Reading a nanobody interface one replacement at a time

The target is a lysozyme inhibitor LprI-like N-terminal domain-containing protein from Pseudomonadota: MTKLFALVPPLVLLTLSAADPARAASFACDKAGTPDETAICAHLPLNDMDVEMATRFAILKDVLPMGGQTKLRDDQETWLKERHACGADLACLRGLYETRLKVLRGVLAEFAKQGPQ

The starting binder is a 123-residue nanobody: QVQLQESGGGLVQAGGSLRLSCAASERTFDIYDMGWFRQAPGREREFLAQINYNGRKTYYAESVKDRTTISRDNAKNTVYLEMNNLNADDTGIYFCAALLAFQPNNEEDYDYWGQGTQVTVSS

Here is the predicted structure of the unmutated complex.
């Protein structure tokens, strides 16, 4: 008296979630539709600067007072028009990102120093 | 720690022009919006003009906008105020001030102030 049923355990299907393609933080590279966006996606140094720019913009938007958030957003919209005007000119795009990052880095660093005492 | 120093004050003839400079001590001058203010004797300090950190936007008090220009040179860490057609009501102490970019505008919230320069308009 003893029936040994060898139960084969069910195969655990590990569903590998395909990671979404990497995106530039300000726009999706698979949806790049303008010469400046195409150039940014094609050139890793520009893509890296766009990711940092978008990250610092997001941090500032979260920590600034409401009136400051409005100024930051309006200033960013103007900057994006300037980026669009560069077209695919790599020197224009690089200079624009370098200047933008200097400002965003500097403002965030100084804002952190001026917190409540 | 931005230190600000005004220059170009003094005695000016009525109908003449005022040309002030404000030098900043800090290499990060280009992250500050810059403003000019004045204080007449017995009056509260009043806003005159502001220029944003990159020089692309300017704002003027209505009472002076038709005869006033603010400008900046970030390579020289300097902001300028030019005012034309002066009269006795323009007599006072003129201050430059710095506000970190992307802050709400409030004259009490400017982070750094110069010591001021006296302007006296004579007839």
């Amino acid at each position: 008296m003893t029936k040994l049923f060898a139960l084969v355990p069910p195969l655990v299907l590990l569903t590998l979630s395909a990671a979404d393609p990497a995106r530039a933080a300000s726009f999706a590279c698979d949806k790049a539709g303008t010469p400046d966006e195409t150039a940014i996606c094609a050139h890793l140094p520009l893509n890296d600067m766009d990711v940092e720019m978008a990250t610092r913009f997001a941090i500032l938007k979260d920590v600034l007072p409401m009136g400051g958030q409005t100024k930051l957003r309006d200033d960013q919209e103007t900057w994006l028009k300037e980026r669009h005007a560069c077209g695919a000119d790599l020197a224009c795009l690089r200079g624009l990102y370098e200047t933008r990052l200097k400002v965003l880095r500097g403002v965030l660093a100084e804002f952190a120093k001026q917190g409540p005492q | 720690q931005v230190q600000l120093q005004e220059s170009g004050g003094g005695l000016v003839q009525a109908g003449g022009s005022l040309r002030l400079s404000c030098a900043a001590s800090e290499r990060t001058f280009d992250i500050y919006d810059m403003g000019w203010f004045r204080q007449a004797p017995g009056r509260e300090r009043e806003f005159l003009a502001q220029i944003n950190y990159n020089g692309r936007k300017t704002y003027y008090a209505e009472s002076v906008k038709d005869r006033t220009t603010i400008s900046r040179d970030n390579a020289k860490n300097t902001v300028y105020l030019e005012m034309n057609n002066l009269n006795a009501d323009d007599t006072g102490i003129y201050f430059c001030a710095a506000l970190l970019a992307f802050q709400p505008n409030n004259e009490e919230d400017y982070d750094y102030w110069g010591q001021g320069t006296q302007v006296t308009v004579s007839s």

The site is mostly helical, with a hydrophobic patch around the target's Leu72, Val103, Val107 and Phe111, bordered by charged residues. The nanobody's CDR3 loop lies across the patch, while Asp30 in CDR1 and Arg56 in CDR2 form salt bridges with the target's Lys102 and Glu82. Numbering runs sequentially along each chain and follows no antibody scheme.

All structures and binding outcomes here come from computation, and none has been measured. Each design makes replacements in the binder and is compared with the template, meaning the best design so far.

Does Leu100Asn/Asn105Gly make a better or a worse binder? In CDR3, Leu100 rests against the target's Val107, Glu110 and Phe111, and Asn105 hydrogen-bonds to its Lys71. The prediction is a far worse binder, with no reliable placement on the target. Losing both a hydrophobic contact and a hydrogen bond is a plausible cause, though their shares cannot be separated.

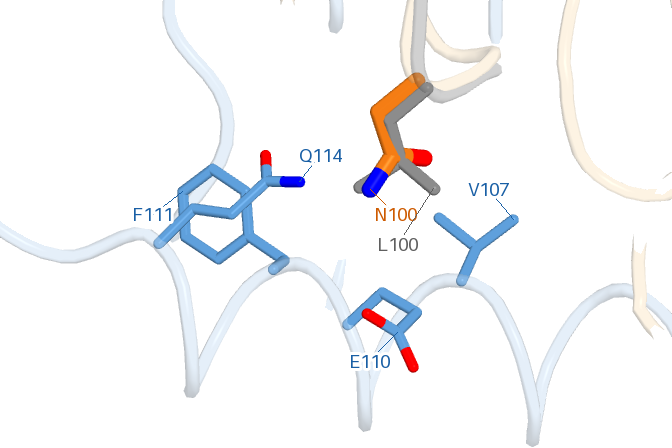
Leu100Asn is overlaid on the template pose near target Val107, Glu110 and Phe111, with the old side chain gray, the new one orange and the target blue. Here and below, any dashes link polar atoms that lie close in one sampled model; the text goes by what most predictions agree on, which may be fewer bonds.

Does Tyr53Lys/Leu100Tyr hurt binding? Tyr53, in CDR2, hydrogen-bonds to the target's Asp75 and Arg100 and leans on its Val103, while Leu100 covers the Val107 end of the patch. Yes, predicted binding suffers badly, and no trustworthy pose emerges. Lysine could be unwelcome beside the target's arginine, and tyrosine may not fit the leucine's space.

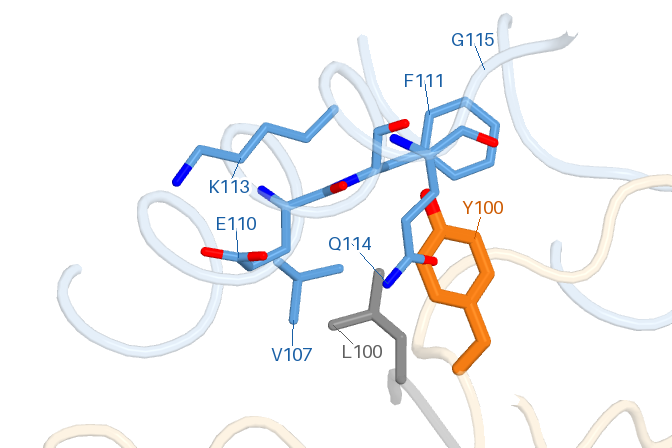
Leu100Tyr is overlaid on the template pose near target Val107, Glu110 and Phe111.

Consider Ile31Phe in CDR1, where isoleucine lies against the target's Gly106, Val107 and Glu110. Does it raise, lower or preserve binding? It lowers predicted binding sharply and leaves the complex uncertain. Both residues are hydrophobic, so shape probably matters on this stretch of helix.

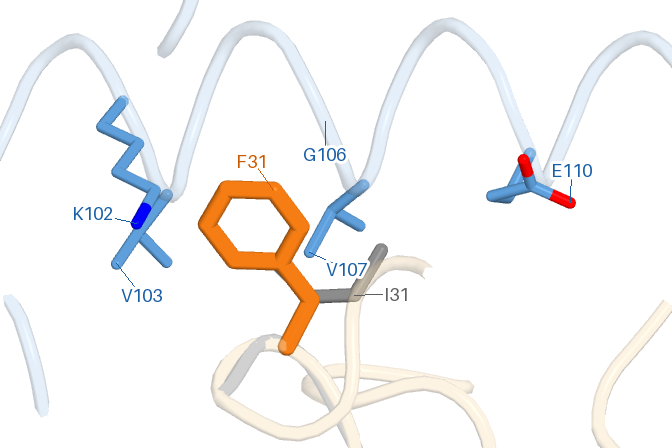
Ile31Phe is overlaid on the template pose near target Gly106, Val107 and Glu110.

Is the binder better or worse with Ile31Val/Tyr32Trp/Leu100Pro? Ile31 and Leu100 both touch the target's Val107, and Tyr32 just brushes its Glu110. It is predicted to be much worse, without a dependable pose. Valine shortens one contact, tryptophan adds bulk and proline constrains the CDR3 backbone, and any of these could be responsible.

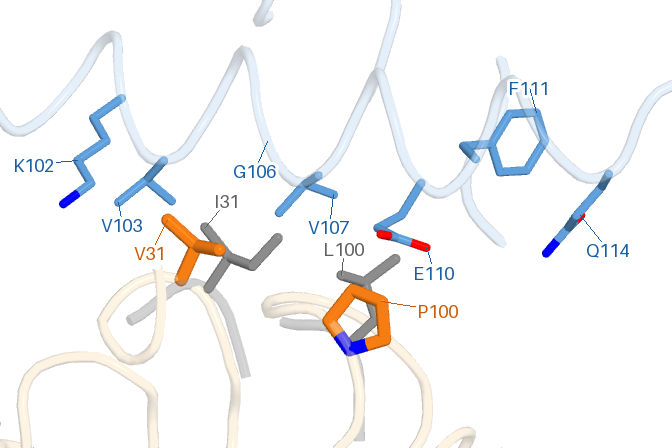
Ile31Val and Leu100Pro are shown with target Gly106, Val107, Glu110 and Phe111.

Does Leu100Thr alone harm binding, given the leucine's contacts with the target's Val107, Glu110 and Phe111? Yes, the predicted harm is large, and the binder has no convincing placement. This design isolates position 100. Threonine is shorter and more polar, and probably cannot cover the same hydrophobic surface.

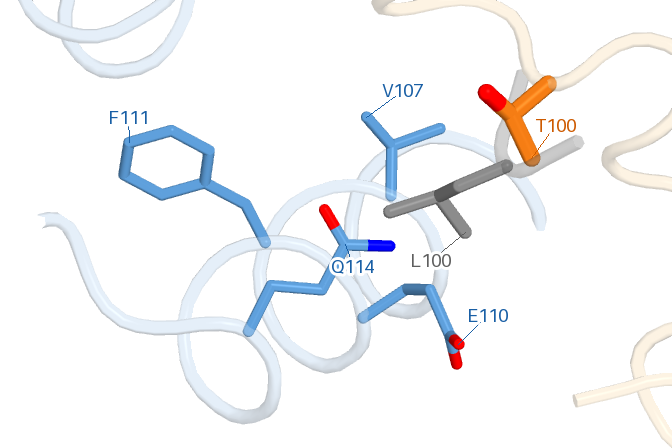
Leu100Thr is shown with target Val107, Glu110 and Phe111.

Take Ala101Leu/Pro104Arg in CDR3, where Ala101 grazes the target's Val107 and Pro104 sits on its Pro65 and Gly67. Does binding rise, fall or hold? It falls steeply in the prediction, and the pose is unresolved. Larger side chains may crowd the loop, and removing proline may loosen it.

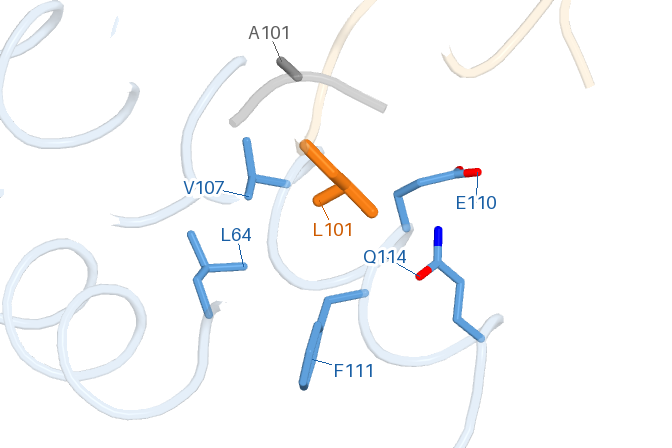
Ala101Leu is shown with target Leu64, Val107 and Phe111.

Does Asp30Ile/Ile31Met/Pro104Ser give a better or a worse binder? The old residues supply the salt bridge to the target's Lys102, the contact around its Gly106 and the contact with its Pro65. The computed result is far worse, with no credible complex. Isoleucine cannot form the salt bridge, but the other replacements could matter just as much.

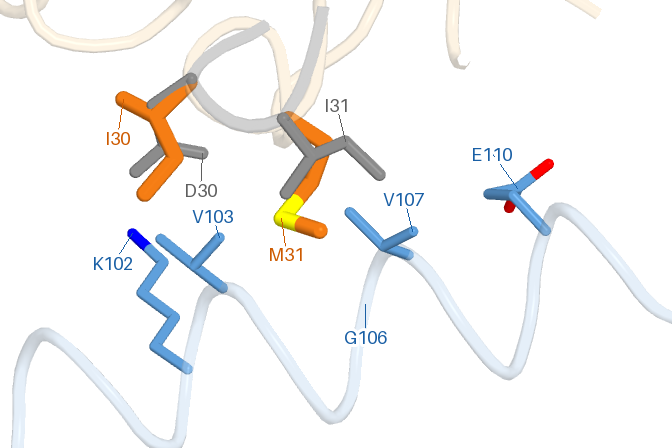
Asp30Ile and Ile31Met are overlaid on the template pose near target Lys102, Gly106 and Val107.

Does Asn105Asp/Asp109Tyr hurt binding? In CDR3, Asn105 hydrogen-bonds to the target's Lys71, while Asp109 has no lasting contact with the target. No, it is predicted to help, and this design becomes the template. Asp105 lies against Lys71 and forms a salt bridge with it, and Tyr109 reaches the target's Pro65. Charge pairing and an aromatic ring against proline are both plausible gains, so neither gets sole credit.

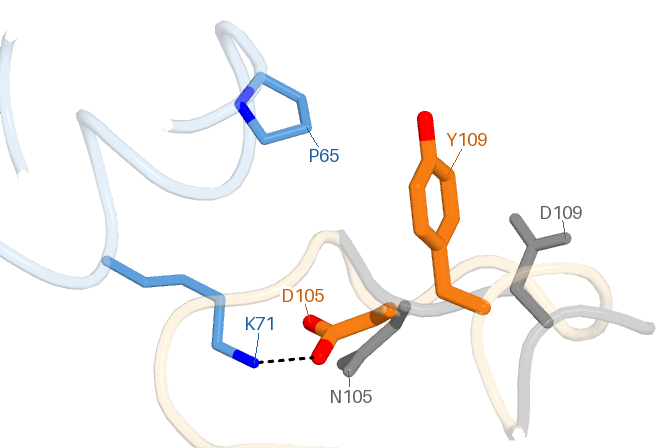
Asn105Asp and Asp109Tyr are shown with target Pro65 and Lys71.

Consider Phe102Thr, at a CDR3 ring that nestles among the target's Leu72, Asp75, Val103 and Val107. Does it raise, lower or preserve binding? It lowers predicted binding greatly, and no reliable pose remains. A small polar side chain would likely leave this largely hydrophobic hollow unfilled.

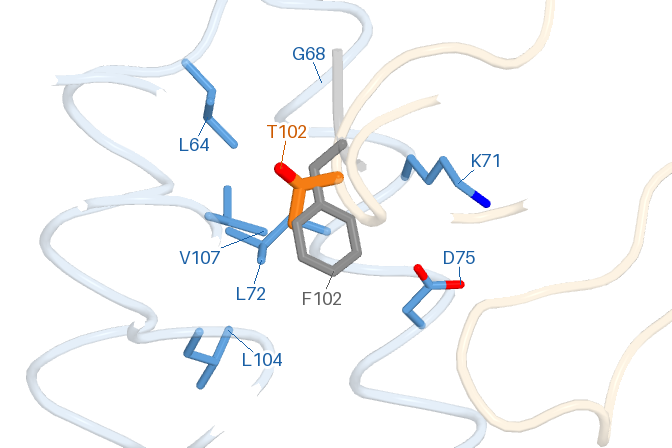
Phe102Thr is shown with target Leu72, Asp75 and Val107.

Would Tyr53Trp/Phe102Arg make the binder better or worse? Both old rings touch the target's Asp75 and Val103, and Tyr53 also hydrogen-bonds to Asp75 and the target's Arg100. The prediction is much worse, with an uncertain placement. Tryptophan lacks the tyrosine hydroxyl, and arginine would bring a charge into hydrophobic surroundings, so either may contribute.

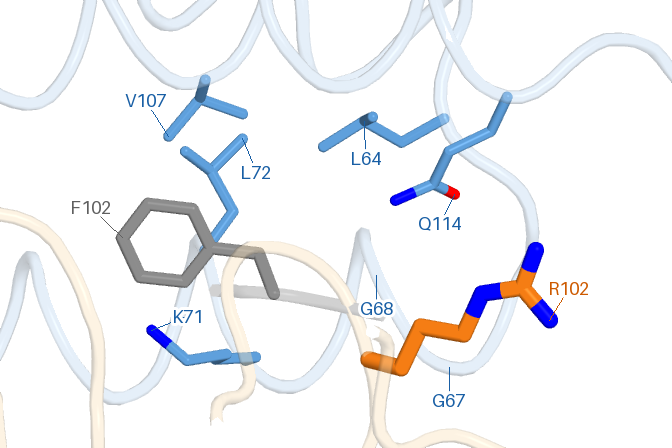
Phe102Arg is shown with target Leu64, Lys71, Leu72 and Val107.

Does Pro104Ala weaken binding? In this template the proline covers the target's Pro65, Gly67 and Gly68. Yes, predicted binding is weaker. Ala104 makes a backbone hydrogen bond to the target's Lys71, which the binder's Phe102 now touches too, but the proline's packing is gone and Tyr109 leaves Pro65. Proline probably both fits this surface and holds the loop in shape.

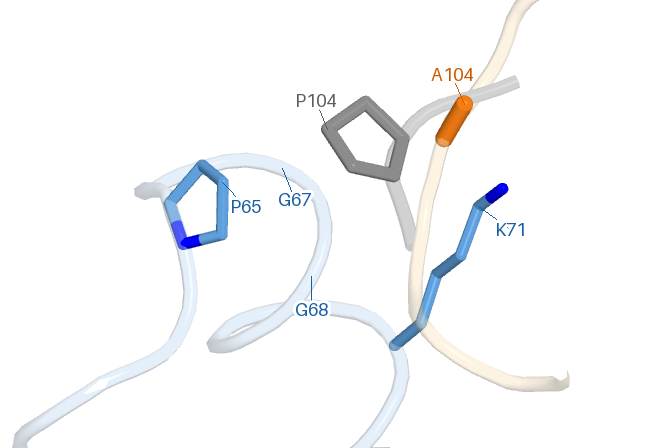
Pro104Ala is shown with target Pro65, Gly67, Gly68 and Lys71.

Now take Leu99Pro, at a CDR3 residue that only skims the target's Lys71. Is binding raised, lowered or preserved? It is predicted to be far lower, with no dependable complex. So faint a contact does not explain this. Proline may instead distort the backbone leading into Leu100 and Phe102.

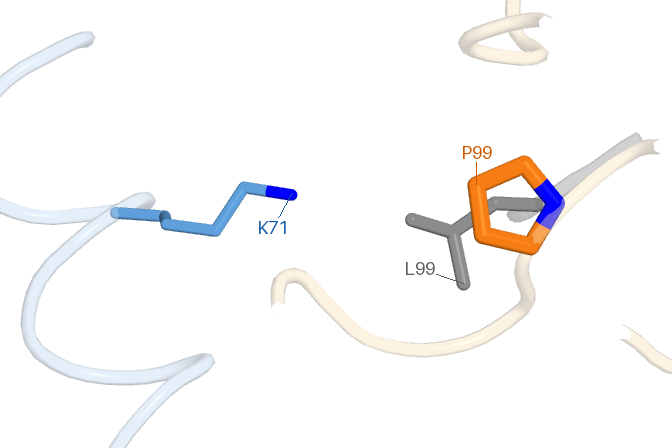
Leu99Pro is overlaid on the template pose near target Lys71.

Does Ile31Arg/Gln50Glu/Asp111Ser yield a better or a worse binder? Ile31 meets the target's Gly106 and Val107, while Gln50 in CDR2 and Asp111 in CDR3 lightly touch its Lys71 and Gln114, respectively. The modelled binder is far worse and finds no convincing pose. A long, charged arginine may suit the isoleucine's spot poorly, but it is not tested alone.

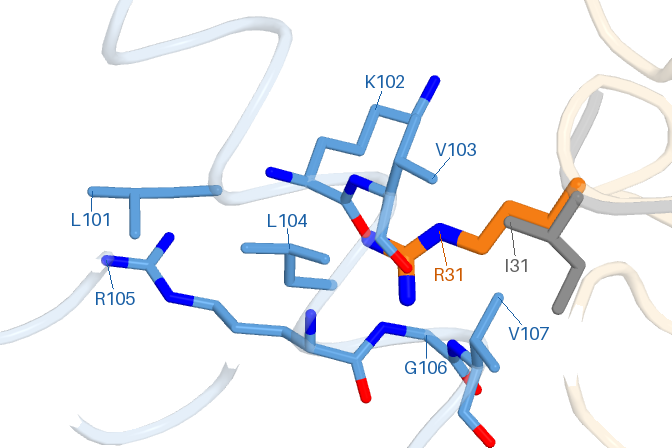
Ile31Arg is overlaid on the template pose near target Val103, Gly106 and Val107.

Does Tyr53Leu/Phe102Tyr/Pro104Gln hurt binding? Tyr53 bonds to the target's Asp75 and Arg100, Phe102 fills the hollow by its Leu72, and Pro104 lies on its Pro65, Gly67 and Gly68. Yes, predicted binding declines. Tyr102 takes over the hydrogen bonds to Asp75 and Arg100, while Leu53 keeps only the target's Val103 and Gln104 hardly reaches Pro65. The binder also loses a salt bridge from Asp33 to the target's Lys71, along with packing by Asp105 and Tyr109. The new bonds apparently cannot offset these losses.

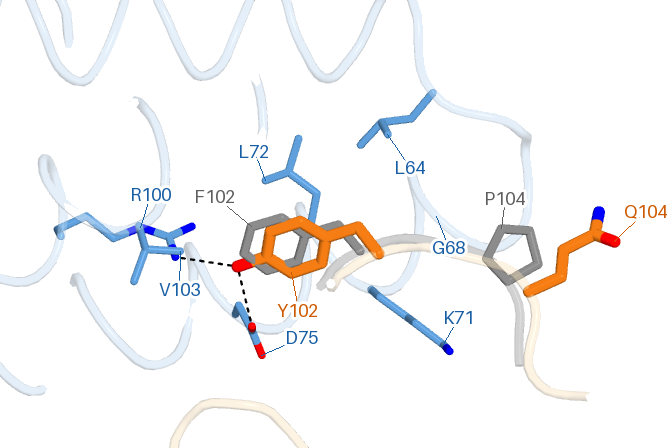
Phe102Tyr and Pro104Gln are shown with target Gly68, Leu72, Asp75 and Arg100.

Consider Gln103Met in CDR3, where glutamine makes a backbone hydrogen bond to the target's Lys71. Does it raise, lower or preserve binding? It raises predicted binding, and this design becomes the template. Met103 keeps the backbone bond and settles against the target's Pro65 and Phe111, while the binder's Phe102 gains contact with the target's Leu60. The likely benefit is added hydrophobic packing with no loss of the hydrogen bond.

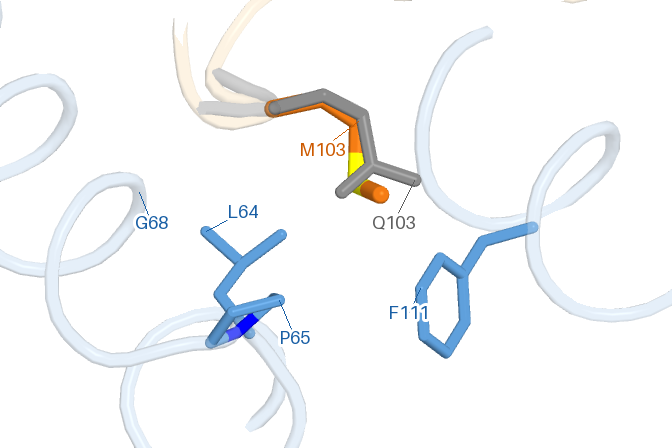
Gln103Met is shown with target Leu64, Pro65 and Phe111.

Is Asp30Lys/Asn52Phe/Leu100Ile a better or a worse binder? Asp30 pairs with the target's Lys102, Asn52 in CDR2 grazes its Asp75, and Leu100 lies on its Val107, Glu110 and Phe111. It is predicted to be much worse, with no trustworthy placement. Lysine facing lysine could repel, though the bulky phenylalanine or the differently branched isoleucine may also be at fault.

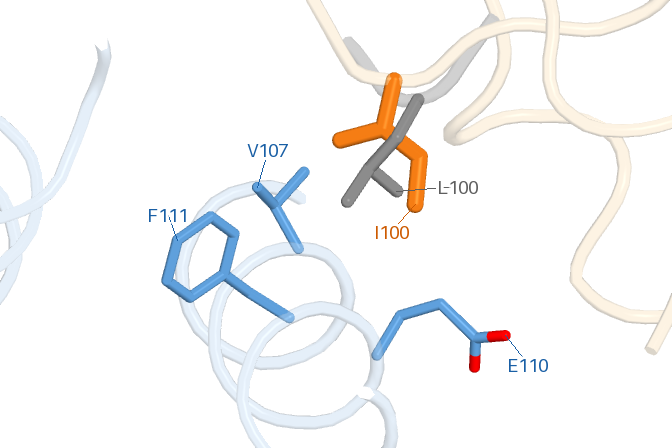
Leu100Ile is overlaid on the template pose near target Val107, Glu110 and Phe111.

Does Ile31Tyr, replacing the contact with the target's Gly106 and Val107, hurt binding? Yes, it is computed to bind less well. Tyr31 keeps those neighbors and adds the target's Val103 and Glu110, while the binder's Tyr112 loses a hydrogen bond to Glu110. Touching more of the helix need not mean fitting it better. The contacts do not explain why tyrosine keeps a pose when phenylalanine, on an earlier template, does not.

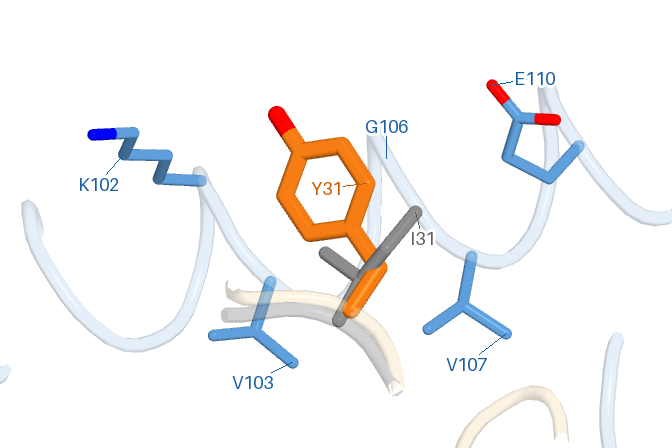
Ile31Tyr is shown with target Val103, Gly106, Val107 and Glu110.

And does Ile31His, at that same spot on the target's Gly106 and Val107, raise, lower or preserve binding? It lowers predicted binding by a wide margin. His31 touches the target's Val103 and Gly106 but misses Val107. The binder's Tyr53 lets go of the target's Asp75, and Tyr112 loses its bond to Glu110, although the binder's Lys57 gains bonds to the target's Asp75 and Asp74 backbone. This suggests that a poor fit in CDR1 shifts the wider interface.

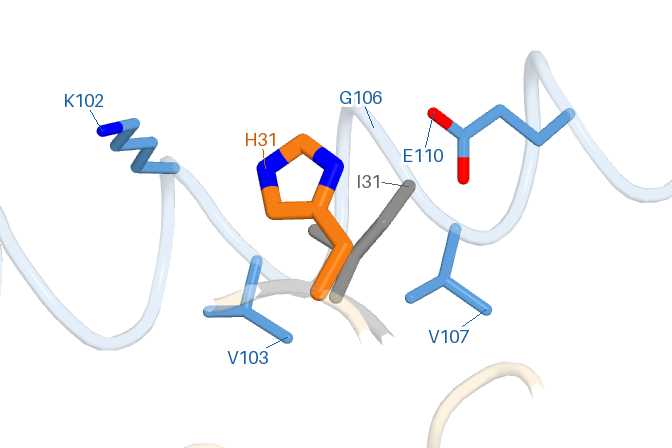
Ile31His is shown with target Val103, Gly106 and Val107.

Does Met103Gln/Asp105Asn/Asn106Arg make a better or a worse binder? Met103 touches the target's Pro65 and Phe111, Asp105 forms a salt bridge with its Lys71, and Asn106, also in CDR3, has no steady partner on the target. The prediction is a better binder, and these replacements are kept. Gln103 and Asn105 both hydrogen-bond to Lys71, but the methionine packing, the Asp105 salt bridge and the bond from Tyr112 to the target's Glu110 are gone. Arg106 makes no steady contact either, so the contacts do not explain the gain. An effect on loop shape or overall charge is possible.

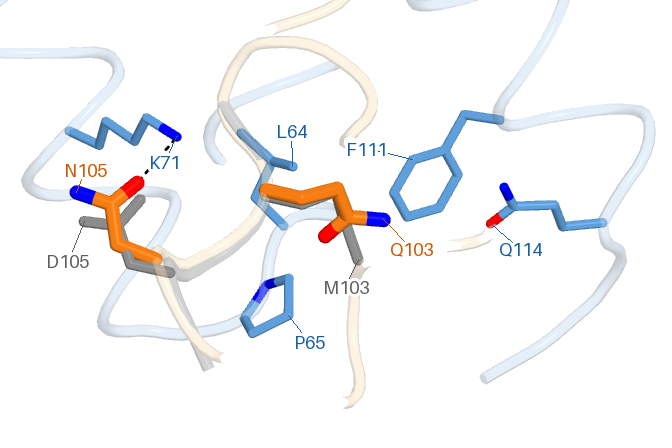
Met103Gln and Asp105Asn are shown with target Pro65, Lys71 and Phe111.

This last design is the best overall: QVQLQESGGGLVQAGGSLRLSCAASERTFDIYDMGWFRQAPGREREFLAQINYNGRKTYYAESVKDRTTISRDNAKNTVYLEMNNLNADDTGIYFCAALLAFQPNREEYYDYWGQGTQVTVSS

With positions 103 and 105 back to their starting residues, it differs from the start only by Asn106Arg/Asp109Tyr. It is predicted to bind far better than the start, with a confidently modelled interface, although neither replacement is tested alone.

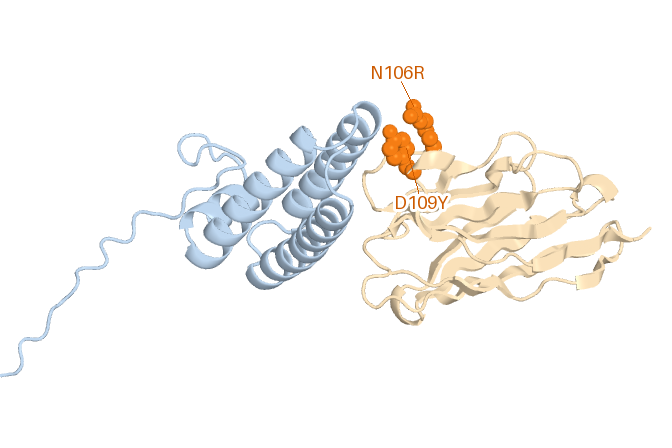
The final complex has the target in pale blue and the binder in pale orange, with the side chains that differ from the start as orange spheres.

For this target, the predictions favor a closely fitted hydrophobic core in the binder. Phe102 fills the hollow lined by the target's Leu60, Leu64, Leu72, Val103, Leu104 and Val107, while the binder's Leu100 covers Val107 and Phe111 and its Ile31 lies against Gly106 and Val107. At the edge, they favor the binder's rigid Pro104 and aromatic Tyr109 beside the target's Pro65.

Around that core, the favored design supplies polar partners. The binder's Tyr53 bonds to the target's Asp75 and Arg100, its Asp30 to Lys102, its Arg56 to Glu82 and its Asp111 to Gln114. The target's Lys71 is met by the binder's Asp33, Asn105 and the backbone at position 103. Improved designs carry glutamine or methionine at binder position 103 and asparagine or aspartate at 105, so these positions appear to offer some freedom.

The predictions argue against small polar residues at binder positions 100 and 102, rings at 31, proline at 99 and the loss of proline at 104. They also caution against choosing a replacement just because it adds contacts, since the fit of the whole interface appears to matter more.